A tryptophan sits in a loop near the very start of the target chain, offering a broad aromatic face to anything that settles beside it. The target is a DUF4340 domain-containing protein from a Lachnospiraceae bacterium, and the sequence used here may be just one domain of it. The binder is a 65-residue helical minibinder.

Target sequence: MIWADFEDISGVKISLEEVEYELTVKEEGKEKIWYYQDDEIETDDFRNALNSLSASAFTEEEPADKEEISLTLQIDNENQPEAEIELYRYDGNKCLAVVDGEPVSLVDRSHVVDLIEAVNAIVLN

Starting binder: SNIVEEILYYYSPFFNIAPLLIARKIKEYVSDKKELREAYKILKERAEKENPEALEEIKKIFKGV

In silico complex, binder last:
């Protein structure tokens, strides 16, 4: 398949409320097991929240408000070690998405809230 | 070796957030019209399923190819 998916991701760096978190992957037999620090974690809510992010409008507008969360995805392929998504507050309903430094779209804030909640469930546990 | 495939793979995690960025990068780096038509087909098919709002904008980016 031309497209990478979640199974191609080998690590995630998260910036949330100016704190850095790192989720890592180890292959153990035929399984990929995700960790936060030394603890095995469930990633279903995180994966679902990430997959639910979708452009509701397209824009080139620069961010003008605070960052809600950012993610750096490590993709285990020959040409693409890391890809970055930053999500900024836009208004009560939308966040502004910036990909690799380029503003690209507005996404529903509810999905960003779900993403933040999934991260907090992992790192505040 | 295939520039279209490299761009699609690099940006694939962002498709639902940034399909237009992907389209613009392909147009920027690919000059062969046959490759551009193939890229347009791939992006259109994914957008039809996952982000129909992008279809008109992708079509505009590839207009004249």
């Amino acid at each position: 398949m031309i497209w990478a998916d979640f199974e191609d991701i080998s690590g995630v760096k998260i910036s949330l409320e100016e704190v850095e978190y790192e989720l890592t992957v180890k292959e153990e037999g035929k399984e990929k097991i995700w960790y936060y620090q030394d603890d095995e974690i469930e990633t279903d809510d995180f994966r679902n929240a990430l997959n639910s992010l979708s452009a509701s409008a397209f824009t080139e507008e620069e961010p003008a408000d605070k960052e809600e969360i950012s993610l750096t995805l490590q993709i285990d392929n020959e040409n693409q070690p890391e890809a970055e998504i930053e999500l900024y507050r836009y208004d009560g309903n939308k966040c502004l998405a910036v990909v690799d430094g380029e503003p690209v779209s507005l996404v529903d804030r509810s999905h960003v809230v779900d993403l933040i909640e999934a991260v907090n469930a992992i790192v505040l546990n | 070796s295939n520039i279209v495939e490299e761009i699609l793979y690099y940006y694939s995690p962002f498709f639902n957030i940034a399909p237009l960025l992907i389209a613009r990068k392909i147009k920027e780096y690919v000059s062969d019209k046959k490759e551009l038509r193939e890229a347009y087909k791939i992006l259109k098919e994914r957008a039809e399923k996952e982000n129909p709002e992008a279809l008109e904008e992708i079509k505009k980016i590839f207009k004249g190819v």

All the structures and outcomes here are computed predictions, judged at the binding interface, and none is measured. Each trial makes one mutation in the baseline, the best design up to that point.

The first trial is R46→A, in the binder's third helix, where the arginine rests against that tryptophan, the target's W3. The predicted interface is about as stable as before, so the baseline stays. Alanine still touches W3, which suggests that neither the arginine's length nor its charge is needed here.

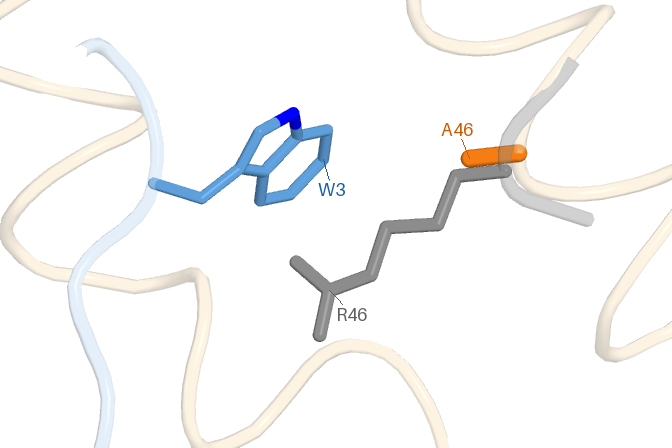
R46→A beside the target's W3, with the old side chain in gray, the new one in orange and target residues in blue. These views use one predicted model apiece and draw its polar contacts as dashes; the description keeps to bonds found in a majority of the models.

P13→N changes the loop after the binder's first helix, where the proline only grazes the target's L73. The variant is likely tighter and becomes the baseline. Asparagine packs against the target's I9, while the binder's Y9 gains a hydrogen bond to the backbone of target D76 and its I42 reaches target I2. Replacing a rigid proline may let the loop and its neighbors settle closer.

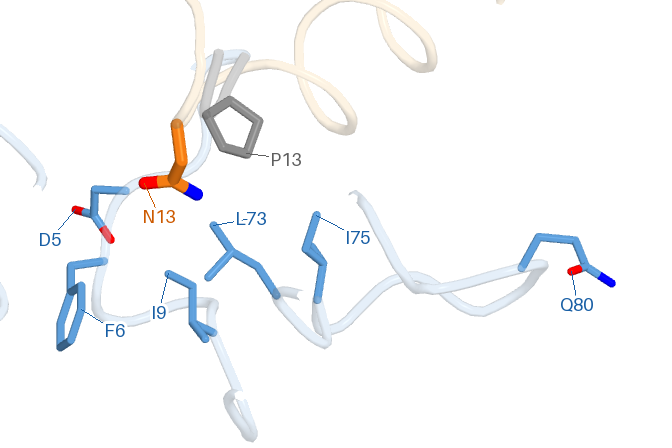
P13→N among the target's D5, F6, I9 and L73.

Y9→K replaces a first-helix tyrosine that touches the target's A4, D8, I75 and N77 and hydrogen bonds to D8 and the D76 backbone. Its predicted effect is to reduce binding sharply, and the tyrosine stays. Lysine keeps only the contact with D8, and the binder's L8 comes away from target I2 and W3. A charged side chain probably suits this partly hydrophobic patch poorly, even with an aspartate nearby.

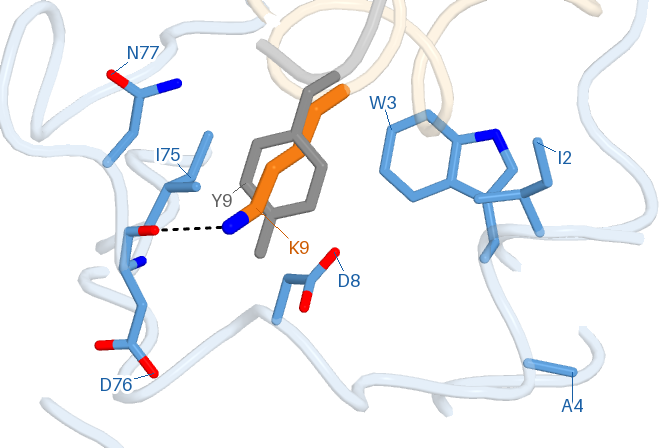
Y9→K with the target's A4, D8, I75, D76 and N77.

F14→L alters a binder loop residue lying across the target's strands at L73, A83, E84, I85 and V99. This likely makes a tighter binder, and it is carried forward. Leucine gives up A83 and E84 but keeps the hydrophobic L73, I85 and V99, and the binder's N13 gains a hydrogen bond to the backbone of target D5. In this design, the smaller side chain may help the loop seat itself.

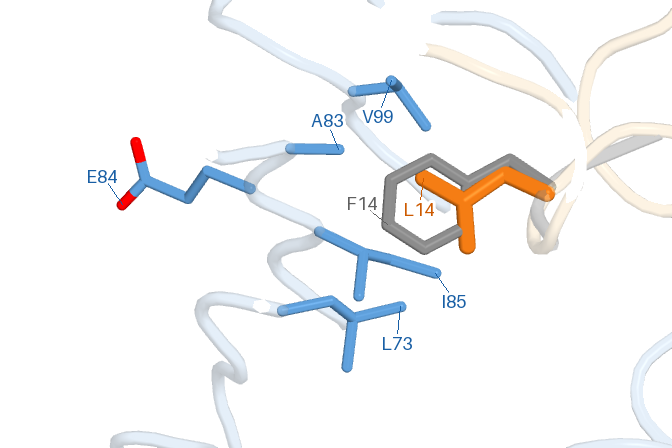
F14→L against the target's L73, A83, E84, I85 and V99.

N13→I replaces an asparagine that now hydrogen bonds to the backbone of the target's D5 and F6 and packs on D5 and I9. Predicted binding worsens greatly, so the asparagine remains. Isoleucine keeps the packing, but its side chain cannot make hydrogen bonds, and the binder's Y9, S12 and L43 each lose a contact. Those polar links to the target backbone appear to steady the surrounding interface.

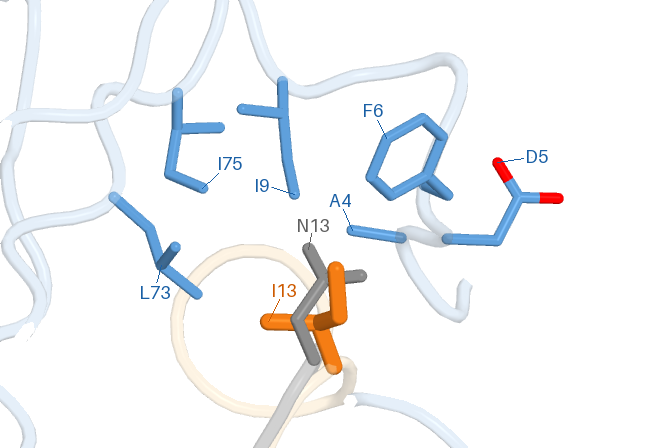
N13→I beside the target's D5, F6 and I9.

N51→M sits in the loop before the binder's fourth helix, where the asparagine scarcely reaches the target's S54 and F58. The variant is modelled as an improved binder and takes over as the baseline. Methionine packs on the target's A55 and F58. A longer, flexible, nonpolar side chain is plausibly a better partner for the phenylalanine ring.

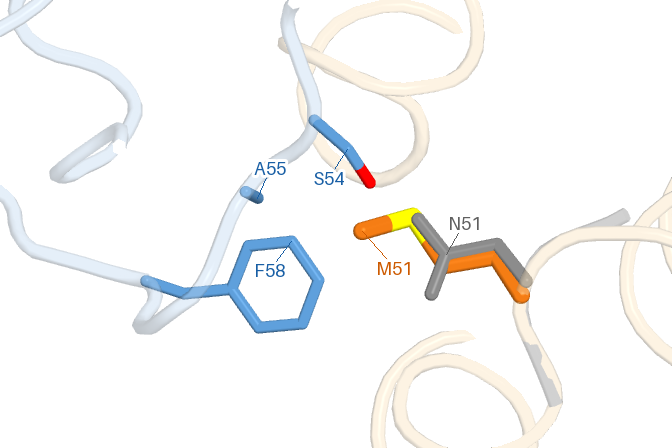
N51→M near the target's S54, A55 and F58.

Y10→K changes a first-helix tyrosine that lies along the target's P81, E82 and A83, hydrogen bonding to the E82 backbone and to D100. The resulting interface is plausibly more stable, and the lysine is kept. It still touches P81 and A83 and forms a salt bridge with D100. Elsewhere, the binder's R24 pairs with target E102, though its M51 slips off target A55. Positive charge seems to suit this acidic stretch.

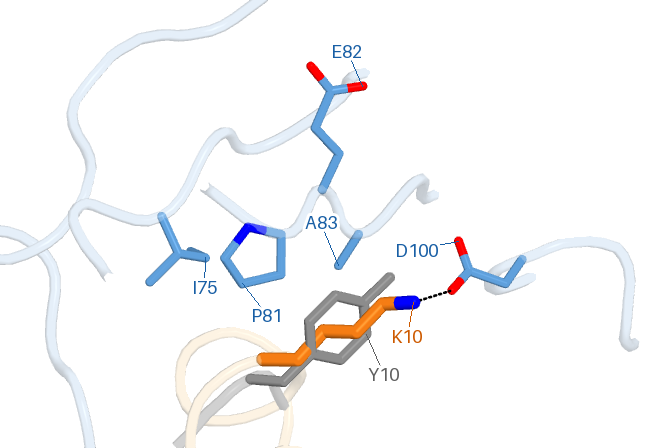
Y10→K with the target's P81, E82, A83 and D100.

Y9→L takes out the tyrosine that now packs on the target's W3, A4, D8, I75 and N77 and hydrogen bonds to D8. The binder is likely on par with the baseline, which is unchanged. Leucine touches the target's M1 and A4 and makes no hydrogen bond. Set beside the lysine result, this suggests that hydrophobic bulk matters more here than the tyrosine's hydroxyl.

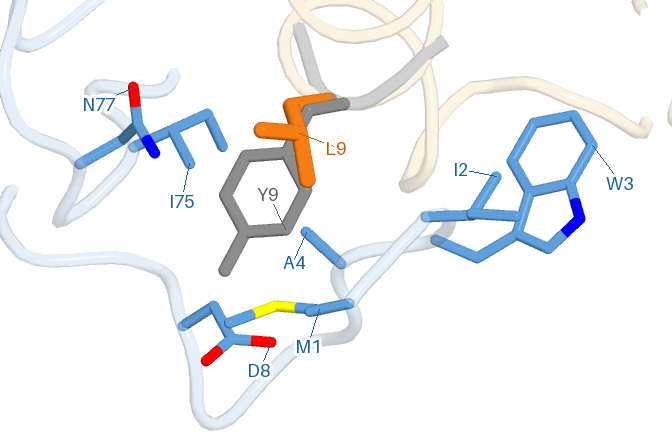
Y9→L among the target's M1, W3, A4, D8 and I75.

E53→I, in the binder's fourth helix, replaces a glutamate that just brushes the target's A55 and F58. It does essentially nothing to predicted binding and is not adopted. Isoleucine packs on F58, and the binder's M51 regains target A55. With the binder's P19, L20, M51 and A54 already around F58, there may be little left to gain.

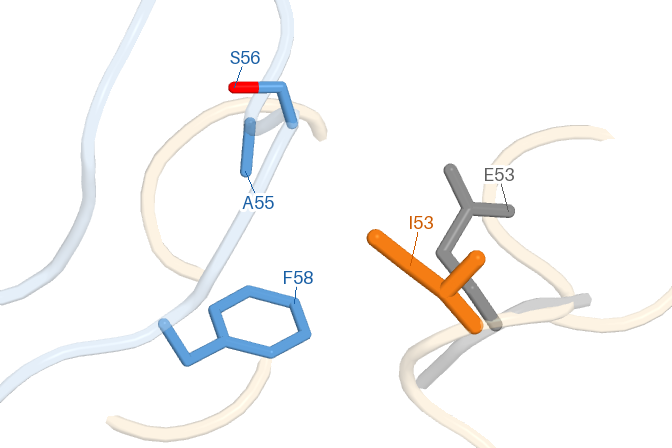
E53→I near the target's A55 and F58.

I17→T changes a binder loop residue that packs on the target's L53 and I85 and hydrogen bonds through its backbone to target S105. The binder is likely neither tighter nor looser, so isoleucine stays. Threonine keeps the S105 bond and trades the packing for a hydrogen bond to the L53 backbone, perhaps a roughly even exchange.

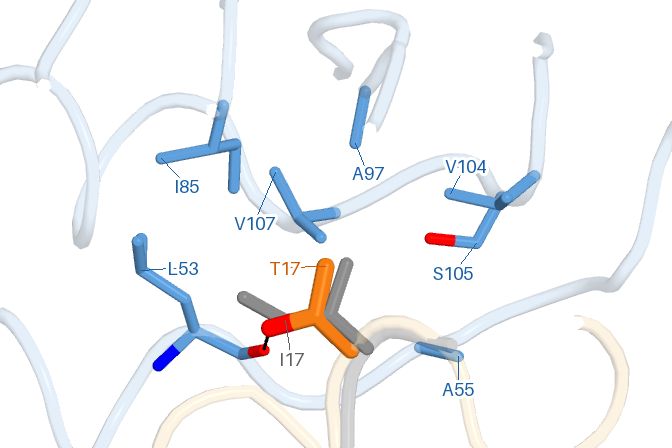
I17→T with the target's L53, I85 and S105.

R46→F puts an aromatic ring in place of the binder arginine that leans on the target's W3. Predicted binding worsens, and the mutation is dropped. Phenylalanine also touches W3, but the binder's L43 loses its contact there, and small gains elsewhere do not make up the difference. Since alanine is tolerated, the trouble may be a rigid ring crowding the tryptophan's other partners.

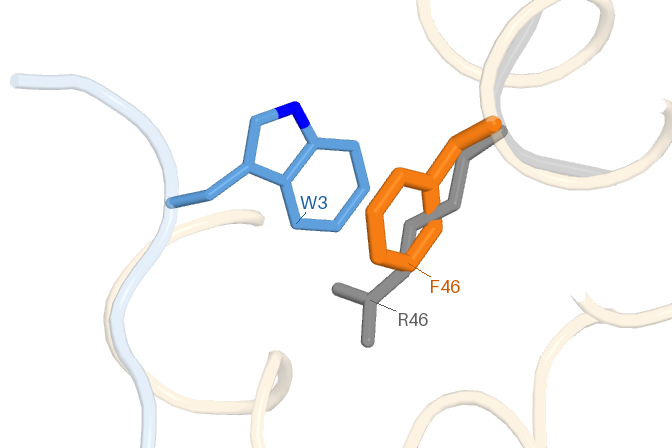
R46→F beside the target's W3.

L14→F restores the binder's original phenylalanine where leucine packs on the target's L73, I85 and V99. The variant is computed to be equivalent to the baseline, and leucine stays. The ring again reaches the target's A83 and E84. Leucine's earlier advantage does not show up now that positions 10 and 51 have changed, and the contacts do not explain why. Either residue appears able to cover this patch.

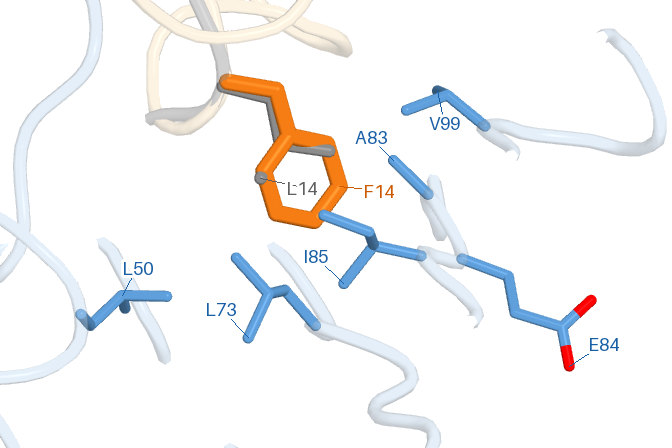
L14→F against the target's L73, A83, E84, I85 and V99.

N13→H swaps out the binder asparagine that bonds to the backbone of target D5 and F6 and packs on D5 and I9. The interface is plausibly as stable as before, and the baseline stands. Histidine loses the F6 bond but keeps the one to D5, holds the packing and adds target L73. Unlike isoleucine, it can donate a hydrogen bond, which may be what this position needs.

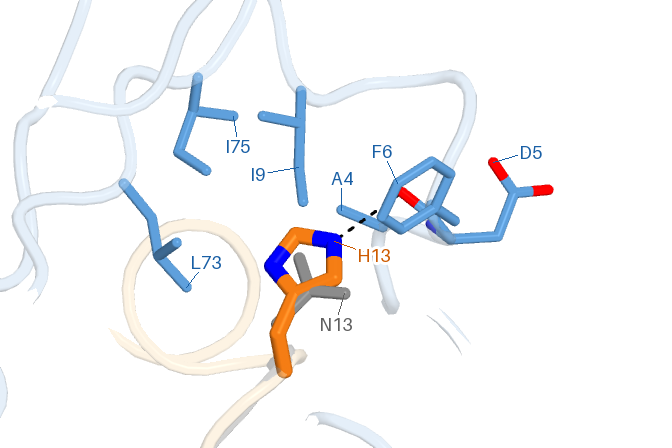
N13→H among the target's D5, F6, I9 and L73.

S12→I, at the end of the binder's first helix, replaces a serine that packs on the target's W3 and A4 and hydrogen bonds to the A4 backbone. The variant is likely looser and is set aside. Isoleucine hardly reaches W3, the hydrogen bond is gone, and the binder's L8 and Y9 lose contacts too. The spot probably suits a small side chain with a hydroxyl.

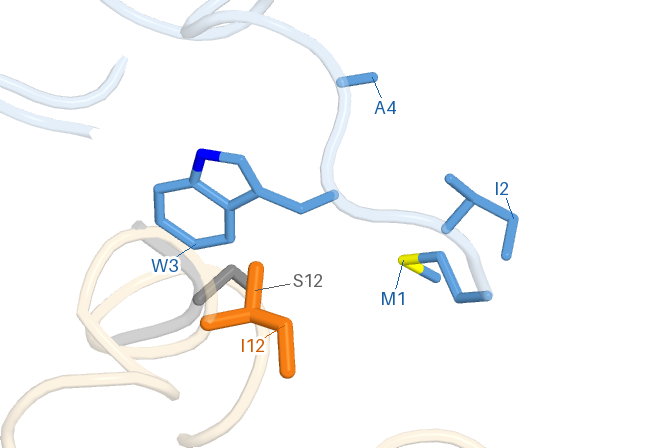
S12→I beside the target's W3 and A4.

I17→L changes the branching of the binder residue that packs on target L53 and I85 and bonds to S105. Predicted binding is essentially unaffected, so isoleucine is retained. Leucine packs on the target's A97 instead, while the backbone bond to S105 survives, as it does with threonine. That constant may explain why the side chain can vary.

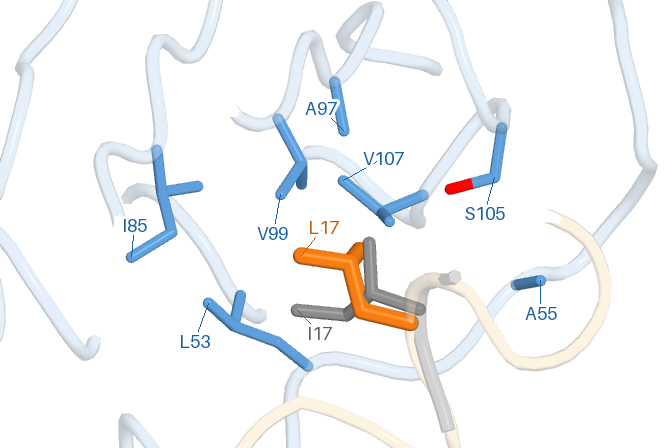
I17→L with the target's L53, I85, A97 and S105.

N16→Q lengthens a binder loop residue that touches the target's S54 and shares a backbone-to-backbone hydrogen bond with target A55. This likely leaves the binder no tighter and no looser, and it is not carried forward. Glutamine keeps both contacts, as might be expected when the hydrogen bond belongs to the main chain.

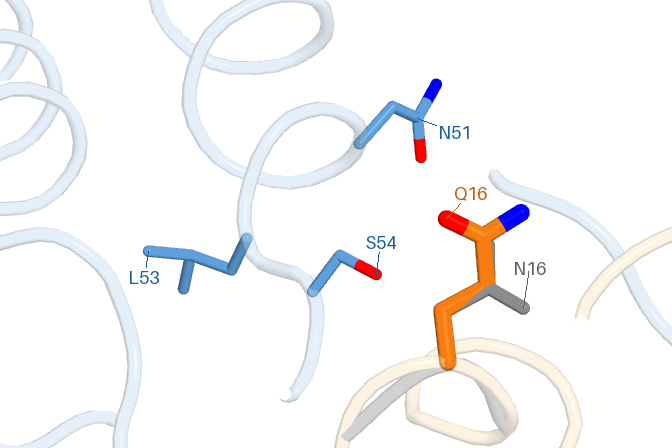
N16→Q near the target's L53 and S54.

L8→Y replaces a first-helix leucine that packs on the target's I2 and W3. Binding is predicted to worsen, so the leucine stays. Tyrosine finds no lasting contact with the target, and the binder's Y9 loses its packing on target W3 and A4 and its hydrogen bond to D8. The larger ring probably cannot fit where leucine does and unsettles its neighbor.

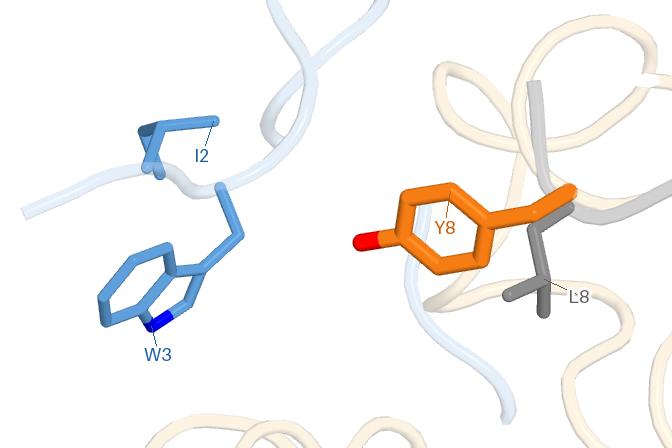
L8→Y beside the target's I2 and W3.

The best design overall carries P13→N, F14→L, N51→M and Y10→K. It is predicted to bind far better than the starting design, and its interface is modelled with confidence.

Final binder: SNIVEEILYKYSNLFNIAPLLIARKIKEYVSDKKELREAYKILKERAEKEMPEALEEIKKIFKGV

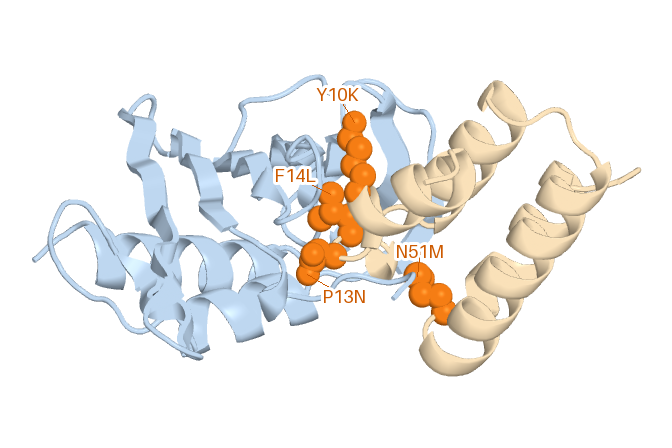
The whole final complex, with the target in pale blue, the binder in pale orange and the side chains that differ from the start as orange spheres.

So what does this target want? The predictions favor a close fit around its W3 and the neighboring I2 and A4, with a compact hydrophobic residue such as leucine at binder position 8, tyrosine or leucine at 9, and a small hydrogen-bonding serine at 12. At binder position 13 they favor asparagine or histidine, which can bond to the target backbone around D5. The target's L73, I85 and V99 are well served by leucine or phenylalanine at 14, its F58 by methionine at 51, and its acidic D100 by lysine at 10, while the binder's R24 and K25 pair with target E102.

Binder positions 16 and 17 hold the target's A55 and S105 through their backbone and tolerate the side chains tried, and extra hydrophobic packing at 53 brings no predicted gain. The choices the predictions disfavor are lysine at binder position 9, isoleucine at 12 or 13, and large aromatic rings at 8 or 46, next to the target's tryptophan.